Interviewer: Which surface of the target does this antibody Fv cover?

Designer: A helix and the neighboring loop and strand of a DUF1161 domain-containing protein from Solimonas. All structures and binding effects here are computed, not measured.

Interviewer: The target sequence is: MRHILLGTVLATMATPALPAKACEELGAEISAKIEAKGIRGYSLRLVPAAQVGDQTVVGSCESGAMKLVYRRQ

The starting design, numbered sequentially along each chain, is: VH: EVQLVQSGAEVKKPGESLKISCKGSGYTFTSYAIGWVRQMPGKGLEWMGIIYLDDSATRYSPSFQGQVTISADKSISTAYLQWSSLKASDTAMYYCARQNFPDAQFAFDIWGQGTMVTVSS VL: DIQMTQSPSTLSASVGDRVTITCRASQSVLGARAWYQQRPGKAPKLLIYKFSTRASGVPSRFSGSGSGTEFTLTISSLQPDDFATYYCQHYNFYNKQWTFGQGTKVEIK

Predicted complex (target, then binder):
């Protein structure tokens, strides 16, 4: 199954001024989309932008300071 | 109307097996998940595990892994919670609840009425 | 493992009072949040999900707020039907597990 939401990375820069809440709301939306496709063997984590490295980014929040990273398990 | 209807109260002895049921109606059963929640007498709610009805995948709380089996029969819109050997400490109210994904974002929006299980010598 | 600790555990209040219940997570972990009401002898009922969204049919006196490790349920003017036990819940996006708080019983003063 290849229903990974990779296309959202660059489009999510308009982060509101509500730091942790906005990230959690975005994470919930992304997790909901992934699981609606029947994918449950994954993890979603919030990491600082500087710590992303080669990880797959599926969302961005806190004005780009934080990234939601996806890993298939 | 959307409902979860559970099987009736059970009185059992330690060592006996038990399988209780949760029947969904008024919605597309296989489009949602069913979670199981324990409430010991006078205590709070404890999530036990969940079954996803599209593919029958299960996930258990670490506290309940290996202690119970969660299953379903999709043809009759019914989920089950099962013990192979009951203990007195299994005395509790057991609820099934529907995970309303994505409308309620992982919350449990519809609850069964509960099944009281009493295990005593 | 995430533990959810509610405070207070028991609260005595009068009709018309403003009531605030706090739920604190033991770790800062990305997840979804919800609140449930359980009246004596009844099944739990969903009140709030997505931190602050009221479920269908829930009166506007119930509100949710907070972020990170702490979130709250507020009842702006307590009514007779609100004497119940309230549970917070966290769904962990990393390990896909639900955790309930231990409950807060709201009793009549």
């Amino acid at each position: 199954m290849r229903h990974i939401l990779l296309g959202t990375v660059l489009a999510t820069m308009a982060t509101p001024a509500l730091p942790a809440k906005a990230c959690e709301e975005l994470g919930a939306e992304i997790s909901a989309k992934i699981e609606a496709k029947g994918i449950r063997g994954y993890s979603l984590r919030l990491v600082p932008a500087a710590q992303v490295g080669d990880q797959t980014v599926v969302g961005s929040c806190e004005s780009g300071a934080m990234k939601l990273v996806y890993r298939r398990q | 109307e959307v409902q979860l209807v559970q099987s009736g109260a059970e009185v059992k002895k330690p060592g006996e097996s038990l399988k209780i049921s949760c029947k969904g109606s008024g919605y597309t059963f296989t489009s949602y998940a069913i979670g199981w929640v324990r409430q010991m007498p006078g205590k709070g709610l404890e999530w036990m595990g969940i079954i996803y009805l599209d593919d029958s995948a299960t996930r258990y709380s670490p506290s309940f892994q290996g202690q119970v089996t969660i299953s379903a029969d999709k043809s009759i819109s019914t989920a089950y919670l099962q013990w192979s050997s009951l203990k007195a400490s299994d005395t509790a109210m057991y609820y099934c609840a529907r995970q309303n994904f994505p409308d309620a974002q992982f919350a449990f929006d519809i609850w069964g009425q509960g099944t009281m299980v009493t295990v005593s010598s | 493992d995430i533990q959810m600790t509610q405070s207070p555990s028991t609260l005595s209040a009068s009709v018309g009072d403003r009531v605030t219940i706090t739920c604190r997570a033991s770790q800062s972990v990305l997840g979804a949040r919800a609140w449930y009401q359980q009246r004596p002898g009844k099944a739990p009922k969903l009140l709030i999900y997505k931190f602050s969204t009221r479920a269908s049919g829930v009166p506007s006196r119930f509100s949710g707020s907070g972020s990170g490790t702490e979130f709250t349920l507020t009842i702006s003017s307590l009514q007779p039907d609100d004497f119940a036990t309230y549970y917070c819940q966290h769904y962990n996006f990393y390990n896909k597990q639900w955790t309930f708080g231990q409950g807060t019983k709201v009793e009549i003063k």

Each trial is compared with the parent, the best design so far. To begin, light-chain L30 lies against target E24, L44 and L46. Can L30->M be regarded as beneficial?

Designer: No, it is predicted to be inconsequential, so leucine stays. Methionine touches target C23, E24 and L46, and is probably a comparable hydrophobic filler.

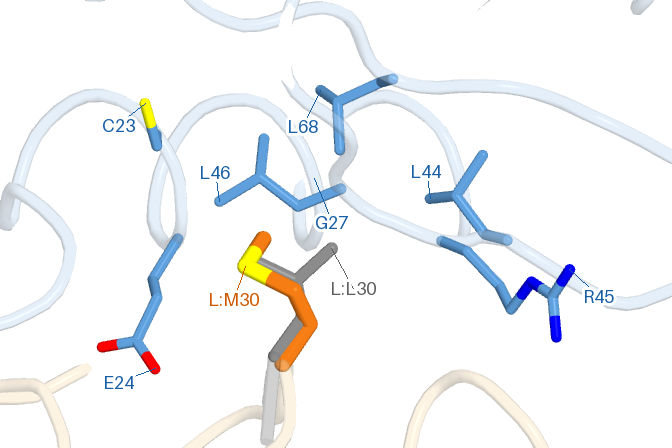
Light-chain L30->M near target E24, L44 and L46, with the old side chain gray, the new orange and the target blue. The close-ups each come from a single predicted structure, whose polar contacts are dashed; the text follows the consensus of the predictions, so the two can differ.

Interviewer: Light-chain F93, in CDR-L3, rests on target helix residues G27 and A28. Is F93->Y harmful or helpful?

Designer: Harmful, apparently: the prediction worsens and yields no reliable binding mode. The added hydroxyl may lack room or a partner there.

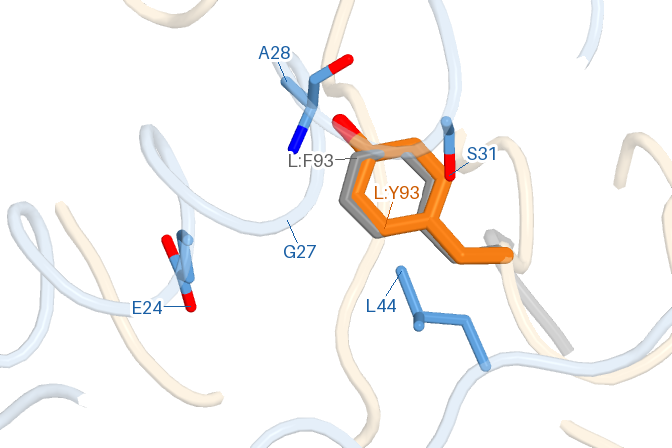
Light-chain F93->Y beside target G27 and A28.

Interviewer: Light-chain G31 only grazes target E24. Is the binder worse after G31->D?

Designer: Yes, it is predicted to bind worse, and its placement becomes uncertain. Aspartate may repel E24, or CDR-L1 may need glycine's flexibility.

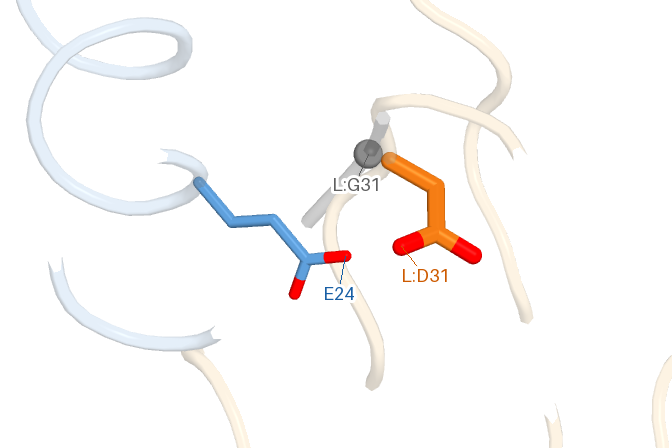
Light-chain G31->D near target E24.

Interviewer: Back at light-chain L30, against target E24, L44 and L46, does the L30->Q variant lose affinity?

Designer: Yes, predicted affinity is lost, with no dependable complex. Since methionine is tolerated, the target's leucines probably favor a nonpolar neighbor.

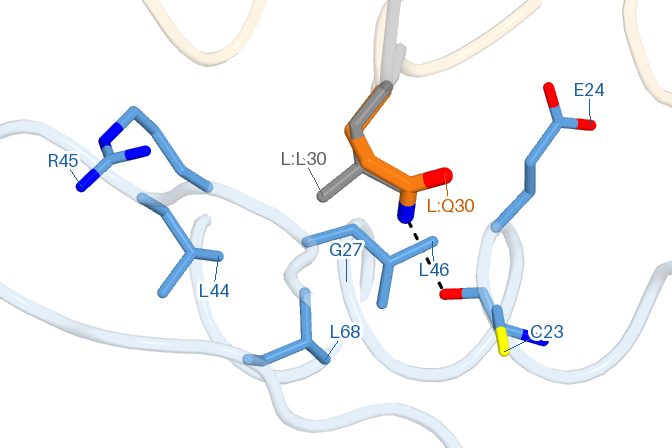
Light-chain L30->Q near target E24, L44 and L46.

Interviewer: Heavy-chain Y52, in CDR-H2, leans on target R40. Can Y52->E be regarded as beneficial?

Designer: No, it is computed to be detrimental, and the binder's position is unresolved. Heavy-chain D54 and D55 already pair with R40, so another acid may crowd like charges while sacrificing the ring.

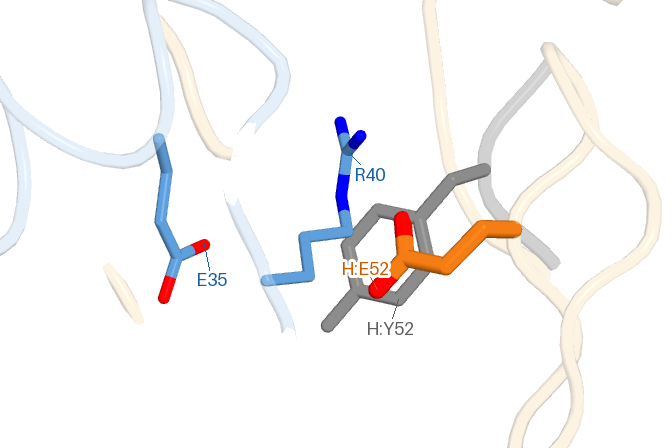
Heavy-chain Y52->E near target E35 and R40.

Interviewer: Light-chain Y94 lies along target strand residues S43 and R45. Is Y94->D harmful or helpful?

Designer: Helpful, according to the prediction, and this becomes the parent. Aspartate forms a salt bridge with R45, and light-chain F93 gains a backbone-to-backbone hydrogen bond with target L44. These plausibly outweigh the helix contacts lost by heavy-chain F101 and F106.

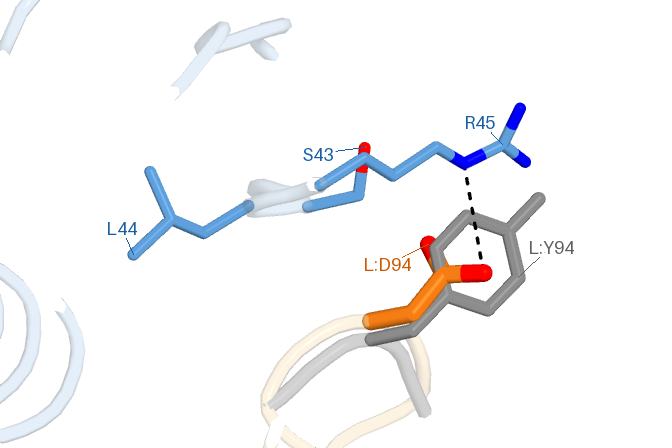
Light-chain Y94->D beside target S43, L44 and R45.

Interviewer: Heavy-chain F101, in CDR-H3, now just brushes target E35 and R40. Is the binder worse after F101->W?

Designer: No, modelled binding is about the same, and the parent stands. Tryptophan reaches target A36, but that small contact seems to add little.

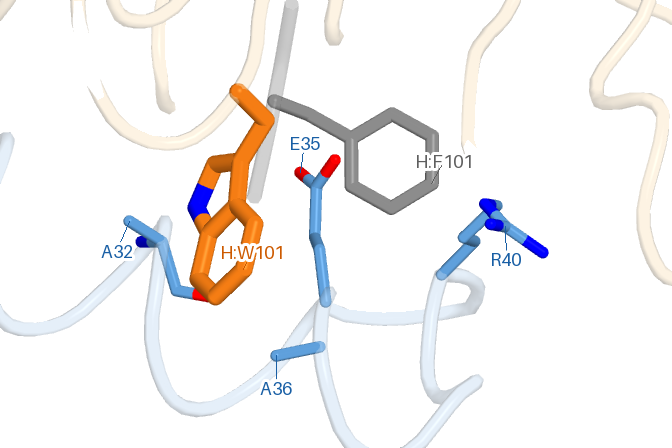
Heavy-chain F101->W near target E35, A36 and R40.

Interviewer: Light-chain S28 has marginal contact with target P19. Does the S28->I variant lose affinity?

Designer: No, predicted affinity is preserved, and serine stays. Isoleucine finds no lasting partner, suggesting a peripheral position.

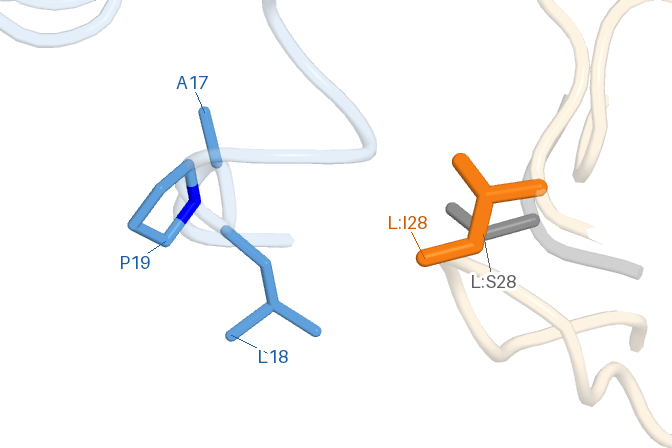
Light-chain S28->I near target L18 and P19.

Interviewer: Light-chain S52, in CDR-L2, skims target K21. Can S52->R be regarded as beneficial?

Designer: No, it is inconsequential in the prediction and is not kept. Arginine forms a salt bridge with target E25, but exposed ion pairs often gain little over contact with water.

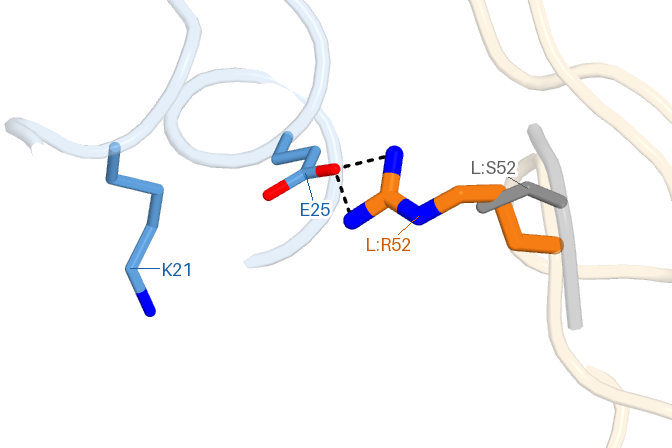
Light-chain S52->R near target K21 and E25.

Interviewer: Light-chain K96 touches target Y42 and hydrogen-bonds to its backbone. Is K96->I harmful or helpful?

Designer: Very harmful, apparently: predicted binding is far worse, with no trustworthy arrangement. Isoleucine's side chain cannot make that bond, and its branched shape may fit poorly.

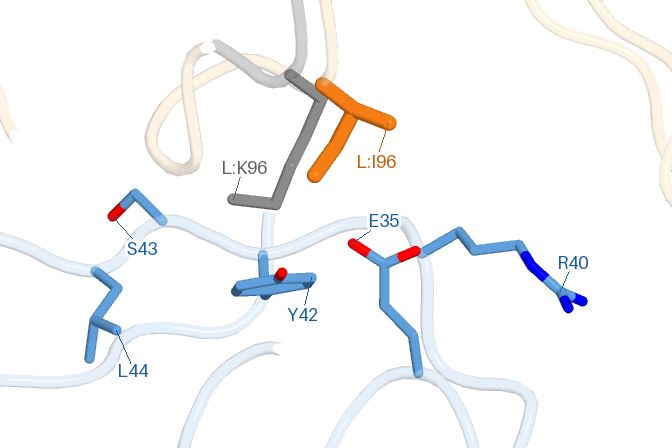
Light-chain K96->I near target R40 and Y42.

Interviewer: Light-chain A32 has no persistent target contact. Is the binder worse after A32->V?

Designer: No, it is predicted to bind better, so valine joins D94 in the parent. It reaches target A28, and heavy-chain F101 and F106 regain their helix contacts, although light-chain L30 loses target L46. The extra bulk may seat the helix more snugly.

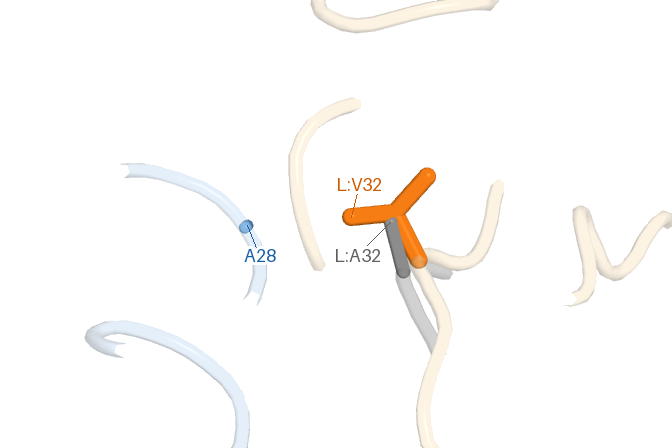
Light-chain A32->V beside target A28.

Interviewer: Light-chain K96 still contacts target Y42 and bonds to its backbone. Does the K96->N variant lose affinity?

Designer: No, it gains a great deal of predicted affinity and becomes the parent. Asparagine keeps both interactions. Light-chain L30 regains target L46, Y91 settles against target E35, and D94 hydrogen-bonds to target S43. Meanwhile, heavy-chain D55 loses its R40 salt bridge, F101 leaves E35, and light-chain V32 leaves A28. Perhaps a short, neutral donor seats CDR-L3 better beside the positive R40.

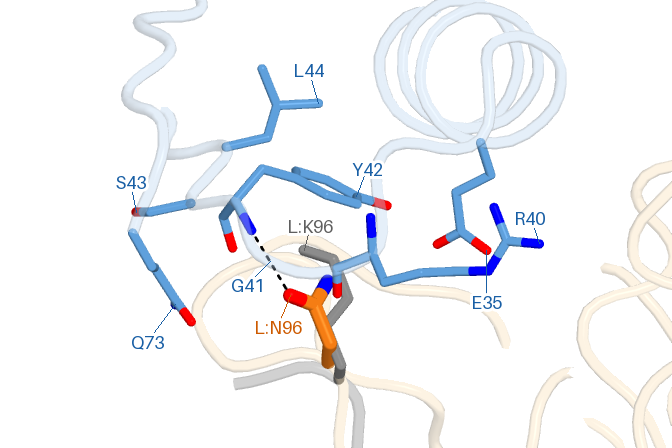
Light-chain K96->N near target R40, Y42 and S43.

Interviewer: With light-chain N96 now holding target Y42 and its backbone, can N96->R be regarded as beneficial?

Designer: No, it is predicted to be detrimental, so asparagine stays. Arginine touches target R40 and Y42 but loses the backbone bond. Its length and charge probably suit this spot poorly, even though heavy-chain D55 pairs with R40 again.

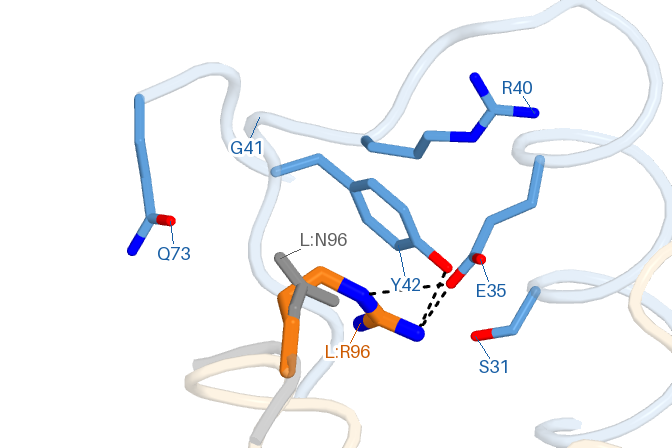
Light-chain N96->R near target R40 and Y42.

Interviewer: Light-chain F93 now covers target G27, A28, S31 and L44, and bonds backbone to backbone with L44. Is F93->H harmful or helpful?

Designer: Harmful in the model, so it is dropped. Histidine keeps the backbone bond and adds a hydrogen bond to S31, but loses A28. Together with tyrosine's result, this suggests a preference for a wholly nonpolar ring.

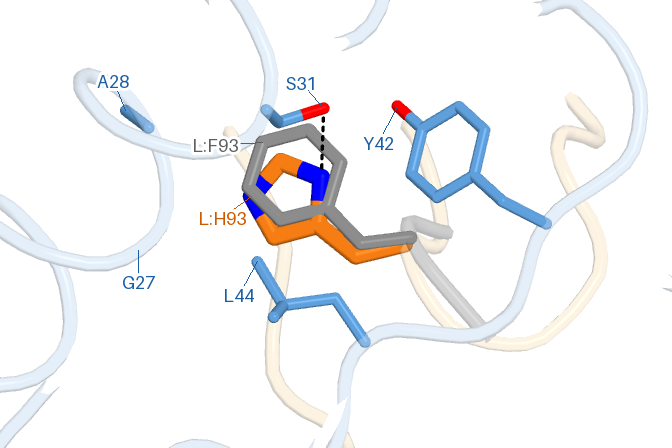
Light-chain F93->H among target G27, A28, S31 and L44.

Interviewer: Light-chain D94 hydrogen-bonds to target S43, touches R45 and makes a backbone bond to Q73. Is the binder worse after the reversal D94->Y?

Designer: Yes, it is expected to bind worse, and aspartate stays. Tyrosine contacts the same residues, so the contacts explain little. Negative charge near R45 may matter even without a defined salt bridge.

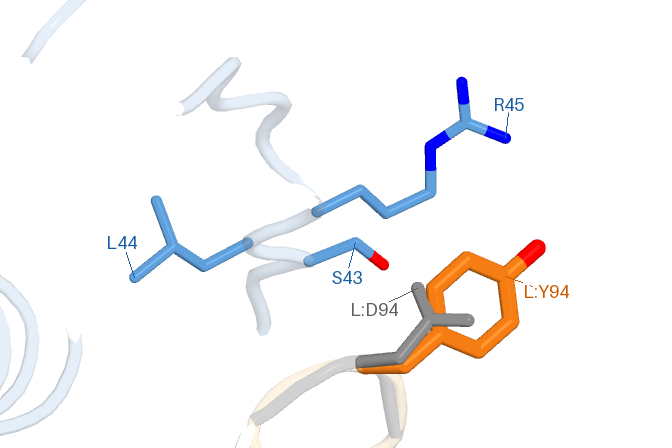
Light-chain D94->Y beside target S43 and R45.

Interviewer: Light-chain N96 still touches target Y42 and bonds to its backbone. Does the N96->G variant lose affinity?

Designer: Yes, computed affinity is lost. Glycine makes no sustained contact, and the returning salt bridge from heavy-chain D55 to target R40 does not compensate. Being small and neutral is apparently not enough without the hydrogen bond.

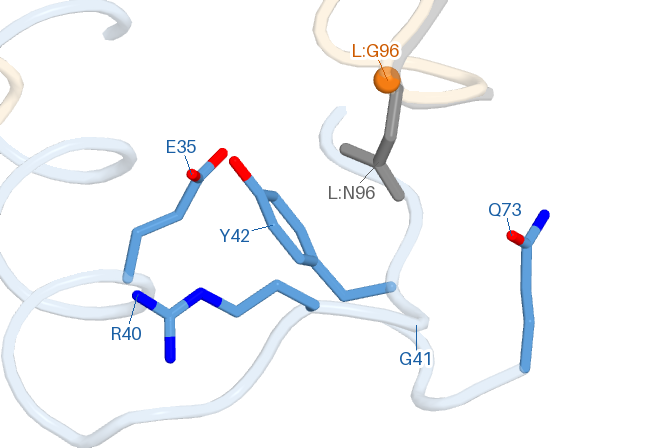
Light-chain N96->G near target R40 and Y42.

Interviewer: Which design is best overall?

Designer: The one carrying light-chain A32->V/Y94->D/K96->N. It is predicted to bind far better than the start, with a confidently modelled interface.

Its sequence is: VH: EVQLVQSGAEVKKPGESLKISCKGSGYTFTSYAIGWVRQMPGKGLEWMGIIYLDDSATRYSPSFQGQVTISADKSISTAYLQWSSLKASDTAMYYCARQNFPDAQFAFDIWGQGTMVTVSS VL: DIQMTQSPSTLSASVGDRVTITCRASQSVLGVRAWYQQRPGKAPKLLIYKFSTRASGVPSRFSGSGSGTEFTLTISSLQPDDFATYYCQHYNFDNNQWTFGQGTKVEIK

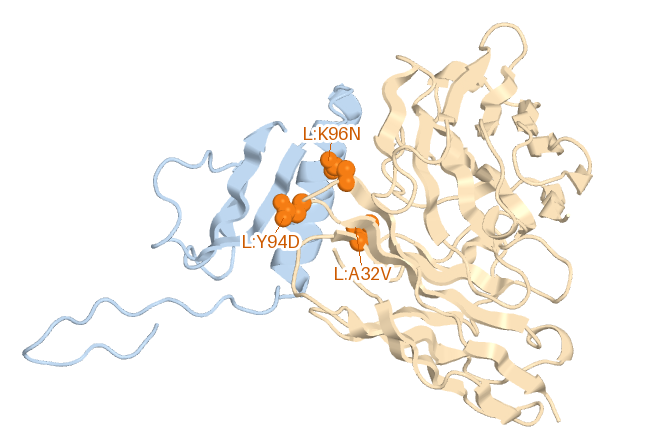
The whole final complex, target pale blue and binder pale orange, with side chains that differ from the start as orange spheres.

Interviewer: What does this target want from a binder?

Designer: The predictions favor a CDR-L3 matched to the target's strand: a short, neutral hydrogen-bond donor at light-chain 96 for the Y42 backbone, aspartate at 94 near S43 and R45, and phenylalanine at 93 between the helix and L44. They also favor a hydrophobic residue at light-chain 30 against the target's leucines, and valine over alanine at 32.

Around these, heavy-chain Y52 and D54 hold target R40, heavy-chain F106 and light-chain F51 and Y91 line the helix, and light-chain R33 pairs with target E24. Of those, only Y52 is probed by substitution.

Extra contacts at the rim appear to offer little. The predictions disfavor more polar replacements at light-chain 30 and 93, acids at light-chain 31 and heavy-chain 52, and any substitution at light-chain 96 that gives up the bond to the target's Y42 backbone.